Designing a minibinder for a Flavobacteriaceae glyoxalase

The starting design is a 67-residue minibinder that sits against a largely helical patch on a glyoxalase from Flavobacteriaceae. All structures here are computed, as is every verdict on whether a change helps, harms or preserves binding; nothing is measured.

Target sequence: MIENKISIRPNINNIGSLENKKPEEKFQNQTLRPIIKLQHDLLVAHFDYYLAKKKIPFLEFNDSKKNDTITNILKNDILFKTESRSFIIGHFTVDEYQIYLPMYNNINKRIMSMIKEKFLTVKRI

Starting binder sequence: SLEQIIDLYEQIVEAGRDQGITEPQEAEDFVREMAELYFEMDDDVTPADIDAIVELLFPLALAALQQ

Backbone model:
């Protein structure tokens, strides 16, 4: 089962050397980046549903307001944040979860920052 | 800021009602968890600040959840 869970993850090009990296940075590059890339379509679909449910006219916004909207949602909406983060954590193996737990606060922040960057990059919704 | 505290309070009550939280200890734990999540990206917010926010919001939230 562990082989299947990891084997579906995409390769990440241009990951630099992990020598002398802090554990959080190693975990980000080895575990978070592949999973967040894997979950791209789901994360976007979840955000589209949120916008529709909240009746936010996101497509009518200019780029600056789109960026502000993304930033504010991922900062202030507790339910949306925890749902989005769980889409990533749910793909951890048990071993990865054990590595994650001592770094809980730092990795949770990194996950949210990476999801935010993903949404800011797509600007599609 | 006051606007953030009001926003946090509204989210606590909405989510707590959805979860059926009415017991005082469960409500306090929930208020604390929600406050920690709300301010997780704010480097200026200390554990002592979270304690103060919980102390302020818990009795109000508990009353609203028990209605």
């Amino acid at each position: 089962m562990i082989e299947n869970k990891i084997s579906i993850r995409p390769n990440i090009n241009n990951i630099g050397s992990l020598e002398n990296k802090k554990p959080e940075e190693k975990f980000q590059n080895q575990t978070l980046r592949p999973i967040i890339k894997l979950q791209h379509d789901l994360l976007v679909a979840h955000f589209d549903y949120y916008l529709a449910k909240k009746k936010i006219p996101f497509l009518e916004f200019n780029d600056s307001k789109k960026n502000d909207t993304i930033t504010n949602i991922l900062k202030n909406d507790i339910l949306f944040k925890t749902e989005s983060r769980s889409f990533i954590i749910g793909h951890f193996t048990v071993d990865e979860y054990q590595i994650y737990l001592p770094m809980y606060n730092n990795i949770n922040k990194r996950i949210m920052s990476m999801i935010k960057e993903k949404f800011l990059t797509v600007k599609r919704i | 800021s006051l606007e953030q505290i009001i926003d946090l309070y509204e989210q606590i009550v909405e989510a707590g009602r959805d979860q059926g939280i009415t017991e005082p200890q469960e409500a306090e734990d929930f208020v604390r968890e929600m406050a920690e999540l709300y301010f997780e990206m704010d480097d200026d917010v200390t554990p002592a600040d979270i304690d103060a926010i919980v102390e302020l919001l818990f009795p109000l939230a508990l009353a609203a959840l028990q209605q």

The binder's Q11, in helix 1, hydrogen-bonds to the backbone of target N76 and I78. It also rests against I78, as do M34, L37 and Y38 from helix 2. Y38 touches target N76, and L37 makes a backbone hydrogen bond to target K81. In the following loop, E40 forms salt bridges with target K81 and R85, while M41 lies against target K109.

Changes always name binder residues. Each design is made from, and compared with, the reference: the best design so far, initially the starting one.

1. Q: How does the design with L37Q and E40S fare against the reference?
A: It is predicted to fare far worse, and the model cannot place it reliably. Glutamine makes a contact with target I78 polar, while serine removes the charge that pairs with target K81 and R85. Either loss could be responsible.

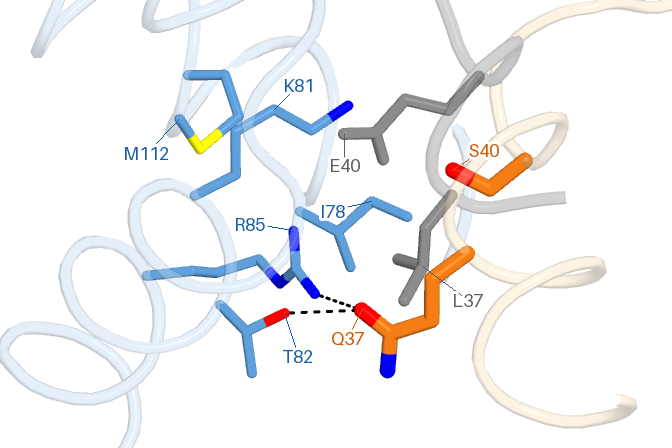
L37Q and E40S near target I78, K81 and R85, with old side chains in gray, new ones in orange and target residues in blue. The close-ups each come from a single predicted structure, whose polar contacts are dashed; only those that persist from model to model count as bonds in the text.

2. Q: True or false: M34V with D42Y would boost affinity for the target.
A: False; predicted affinity falls sharply, with no dependable binding arrangement. Short, branched valine may fail to reach target I78 as methionine does, and it suits a helix less well. Loop residue D42 only grazes target K75, but tyrosine adds bulk there and removes a possibly helpful charge.

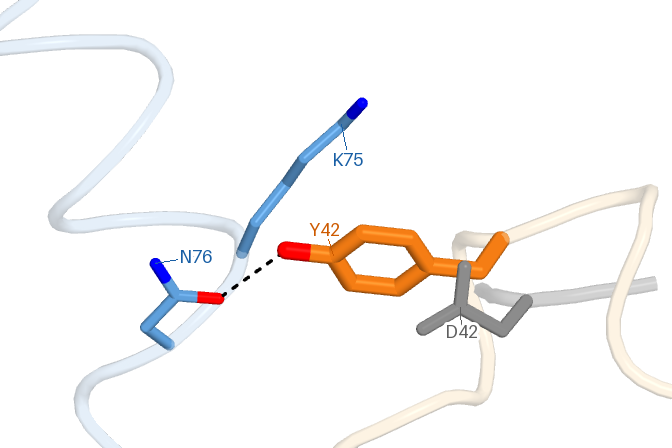
D42Y beside target K75 and N76.

3. Q: Are Q11L and E40D likely to harm binding?
A: Yes, the prediction is serious harm, and the binder's position becomes uncertain. Leucine cannot make glutamine's hydrogen bonds to the backbone of target N76 and I78. Aspartate keeps the charge facing target K81 and R85, on a shorter side chain, so Q11L seems the likelier cause.

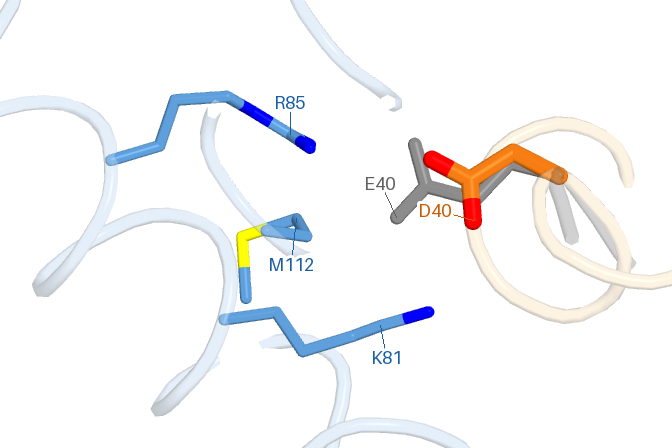
E40D, laid onto the reference's pose, with target K81 and R85.

4. Q: Do D7T and Y38Q leave binding intact?
A: No, they impair predicted binding. In helix 1, T7 brushes target N76 just as D7 does. Q38 gives up tyrosine's packing against target N76 and I78 for hydrogen bonds to N76 and the backbone of K75. These apparently do not repay the loss of the ring, though D7T may contribute.

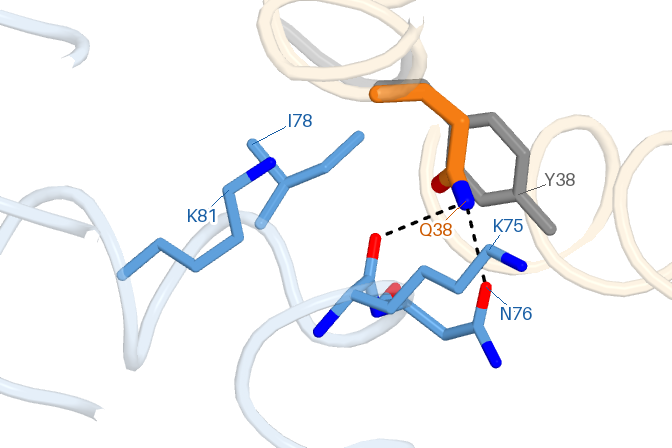
Y38Q among target K75, N76 and I78.

5. Q: In the computational model, do L37Q and Y38M tighten or loosen the complex?
A: They loosen it. Q37 keeps leucine's contacts with target I78 and K81 and adds a hydrogen bond to T82. M38 still lies against target N76 and I78, and the binder's Q4 gains a hydrogen bond to N76. The contacts alone do not explain the decline; perhaps leucine and tyrosine cover this surface more snugly.

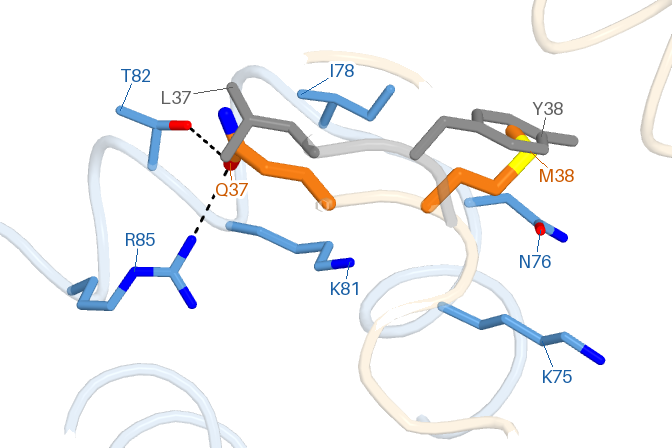
L37Q and Y38M with target N76, I78, K81 and T82.

6. Q: How does the design with Q11L and E40N compare with the reference?
A: It is predicted to do far worse, with no trustworthy placement on the target. Leucine again removes the groups that hydrogen-bond to the target backbone. Asparagine resembles aspartate in shape but is neutral, so it cannot form salt bridges with target K81 and R85.

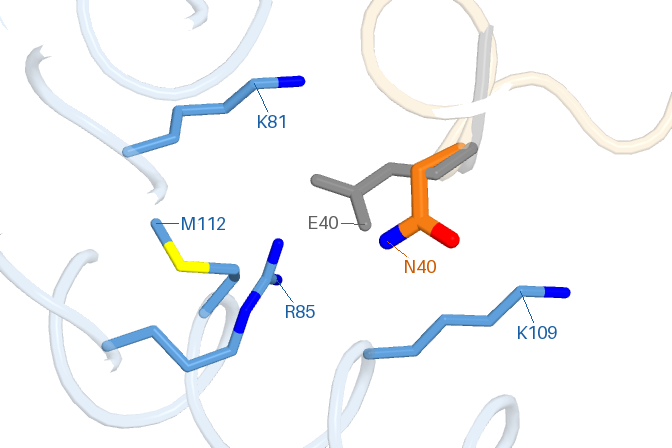
E40N, superimposed on the reference's pose, near target K81 and R85.

7. Q: True or false: L37Q with M41E would raise affinity.
A: False; expected affinity drops steeply, and the model finds no convincing complex. L37Q still allows docking in design 5, which casts suspicion on M41E or the combination. Glutamate might seem a good partner for target K109, but methionine's packing suggests that the lysine's hydrocarbon stem matters more here than its charged tip.

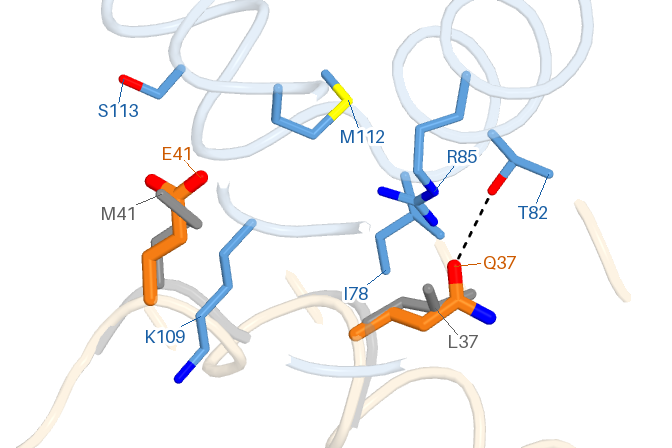
L37Q and M41E with target I78, T82, K109 and M112.

8. Q: Are M34F and E40D likely to be harmful?
A: Yes, predicted binding is weaker. F34 keeps the contact with target I78 and extends to L79, D40 retains the salt bridges with K81 and R85, and the binder's M41 now reaches target M112. Nothing in these contacts accounts for the setback. They do show that aspartate can maintain the charge pairing, strengthening the case against Q11L in design 3.

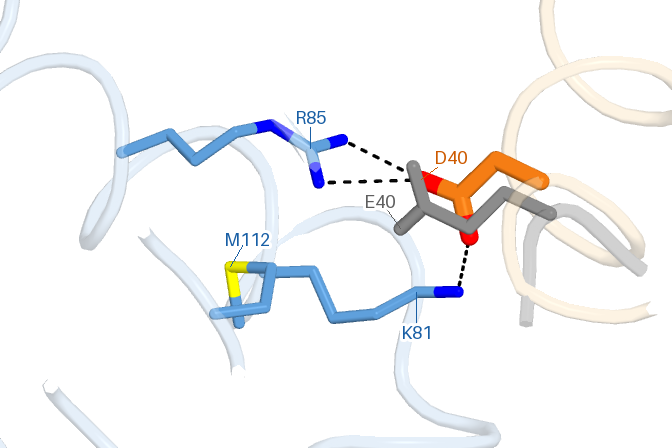
E40D facing target K81 and R85.

9. Q: Do L8R and M41L preserve binding?
A: No, predicted binding suffers badly, and the docking is unreliable. L8, in helix 1, has only a glancing contact with target I78, but it may support the binder's own fold, where charged arginine would fit poorly. Leucine at 41 stays nonpolar, yet may not follow target K109 as flexible methionine does.

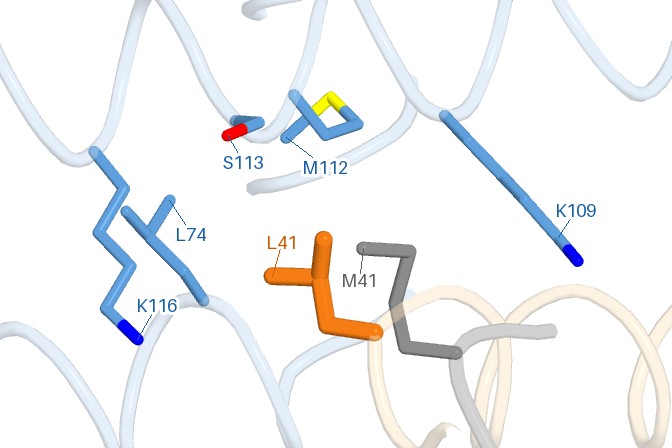
M41L near target K109 and M112.

10. Q: Do L8K and E40F tighten or loosen the modelled complex?
A: They loosen it greatly, leaving its geometry in doubt. Lysine puts a charge into the nonpolar position at the edge of target I78. Phenylalanine leaves target K81 and R85 without their acidic partner. Both are plausible causes.

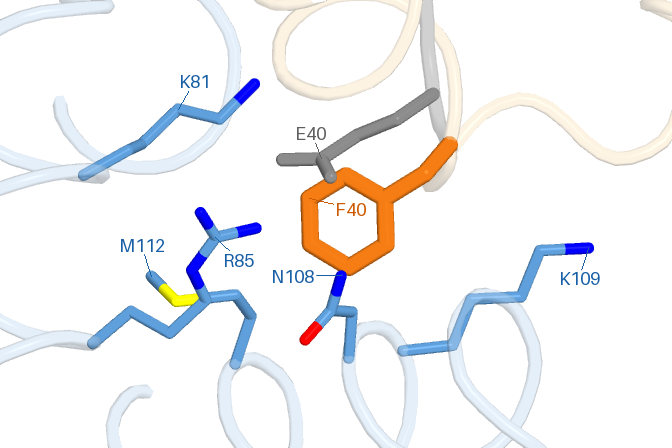
E40F beside target K81 and R85.

11. Q: How does the design with D42T and D43P fare?
A: It is predicted to fare worse. In the loop, T42 keeps aspartate's faint contact with target K75, while P43 loses an equally faint one with K109. Removing acids near these lysines may weaken electrostatic attraction, or proline may reshape the loop.

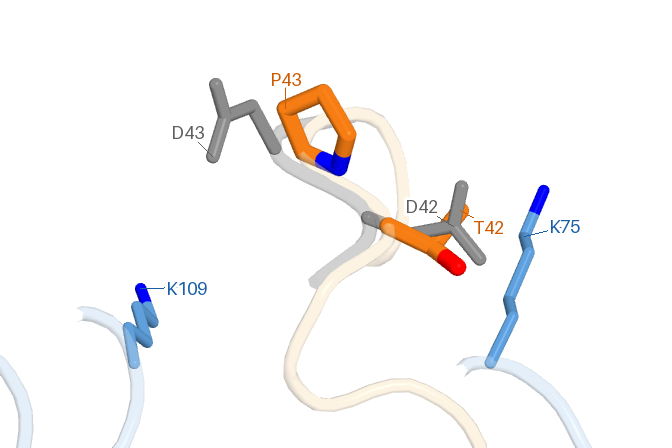
D42T and D43P with target K75 and K109.

12. Q: True or false: M34Y with M41F would boost affinity.
A: True; predicted affinity rises greatly, and this design becomes the reference, carrying both changes forward. Y34 rests on target I78 as methionine does. F41 extends the contact with target K109 to N108 and M112. A broad, nonpolar ring suits a surface made of lysine's stem and a methionine, so F41 may supply much of the gain, but neither change is tested alone.

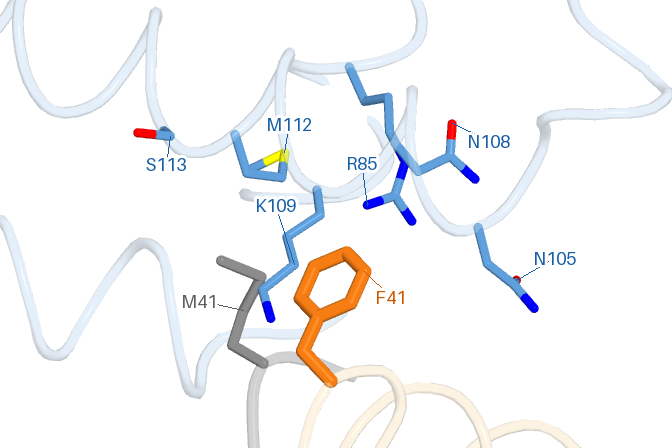
M41F with target N108, K109 and M112.

13. Q: Are L8E and E40Q likely to harm binding?
A: Yes, severe harm is predicted, and no reliable pose emerges. Glutamine keeps glutamate's length but lacks the charge for target K81 and R85. Glutamate at 8 again places a charge near target I78. Designs with either sign of charge at 8 fare badly, though always alongside another change.

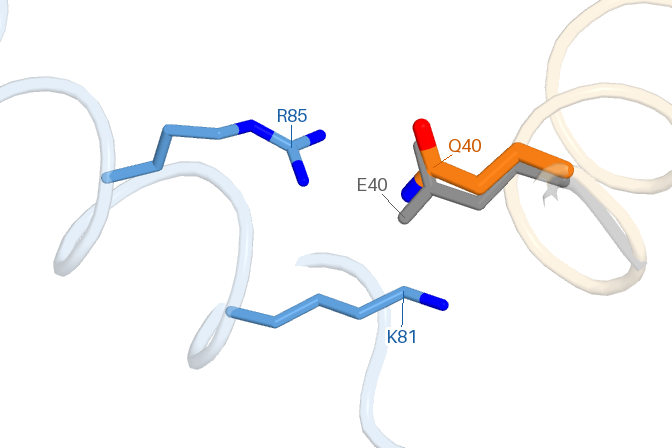
E40Q, overlaid on the reference's pose, by target K81 and R85.

14. Q: Do S1G and F30L leave binding intact?
A: Yes, and they improve predicted binding, so both pass into the new reference. Neither the binder's first residue nor position 30, in helix 2, contacts the target consistently before or after. The interface offers no explanation; leucine might help the helices settle together.

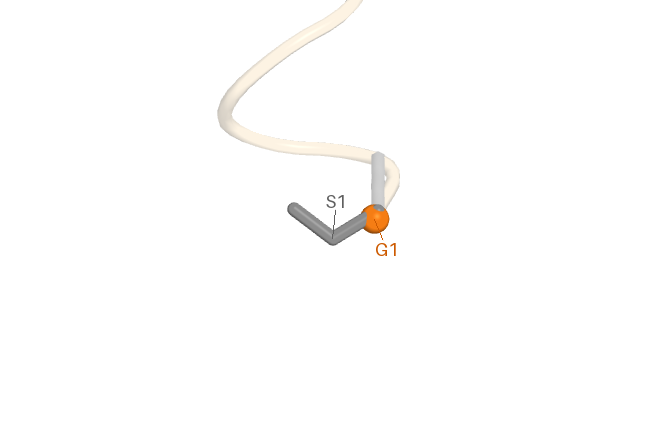
S1G, with no target residue close enough to be drawn.

15. Q: In the model, do E40W and F41R tighten or loosen the complex?
A: They loosen it drastically, and the binder has no well-defined position. Tryptophan cannot replace the salt bridges with target K81 and R85. Arginine removes the ring lying on target N108, K109 and M112, and brings positive charge to an already positive region, which probably repels it.

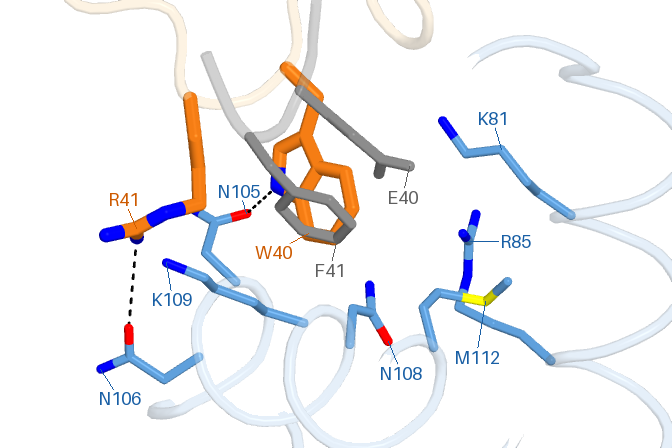
E40W and F41R among target K81, R85, K109 and M112.

16. Q: How does the design with Y38L and F41D fare against the reference?
A: It is predicted to fare far worse. L38 still touches target N76 and gains a backbone hydrogen bond to K75, but loses I78. D41 merely skims target K109 and no longer covers N108 or M112. Losing nonpolar coverage at both positions is the likely reason.

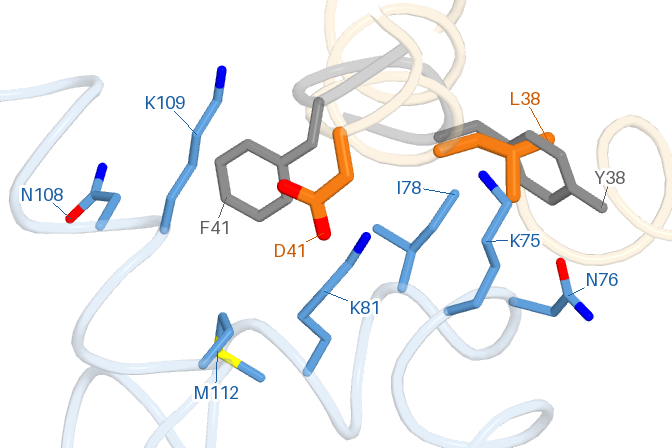
Y38L and F41D with target N76, I78, K109 and M112.

The best overall is design 14, which combines S1G, F30L, M34Y and M41F. It is predicted to bind far better than the starting design, with a confidently modelled interface in which L37 also rests against target T82.

Final binder sequence: GLEQIIDLYEQIVEAGRDQGITEPQEAEDLVREYAELYFEFDDDVTPADIDAIVELLFPLALAALQQ

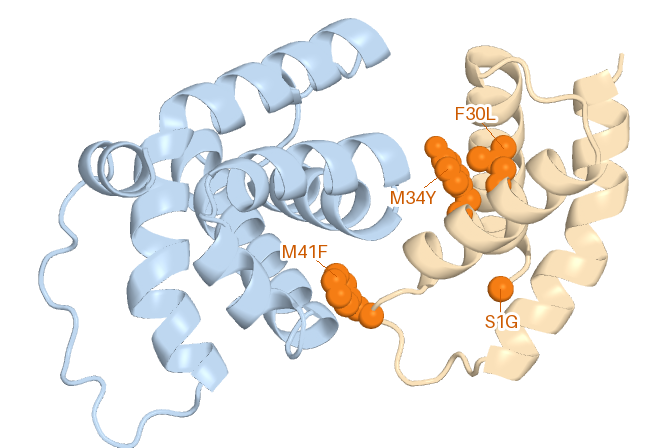
The whole final complex, with the target in pale blue, the binder in pale orange and side chains that differ from the start as orange spheres.

What does this target want from a binder? Because changes come in pairs, preferences at single positions are inferences. The predictions favor substantial side chains around target I78, namely the binder's Y34, L37 and Y38, with Q11 hydrogen-bonding to the neighboring target backbone. They favor an acid at binder position 40, preferably glutamate, for target K81 and R85, and phenylalanine at 41 to cover target N108, K109 and M112.

They argue against neutralizing position 40, putting charge at 8 or 41, making 11 nonpolar, giving up the ring at 38, or removing the acids at 42 and 43. Extra hydrogen bonds at 37 and 38 bring no predicted gain in these designs, while keeping the existing polar contacts and broadening the nonpolar packing describes the most favored binder.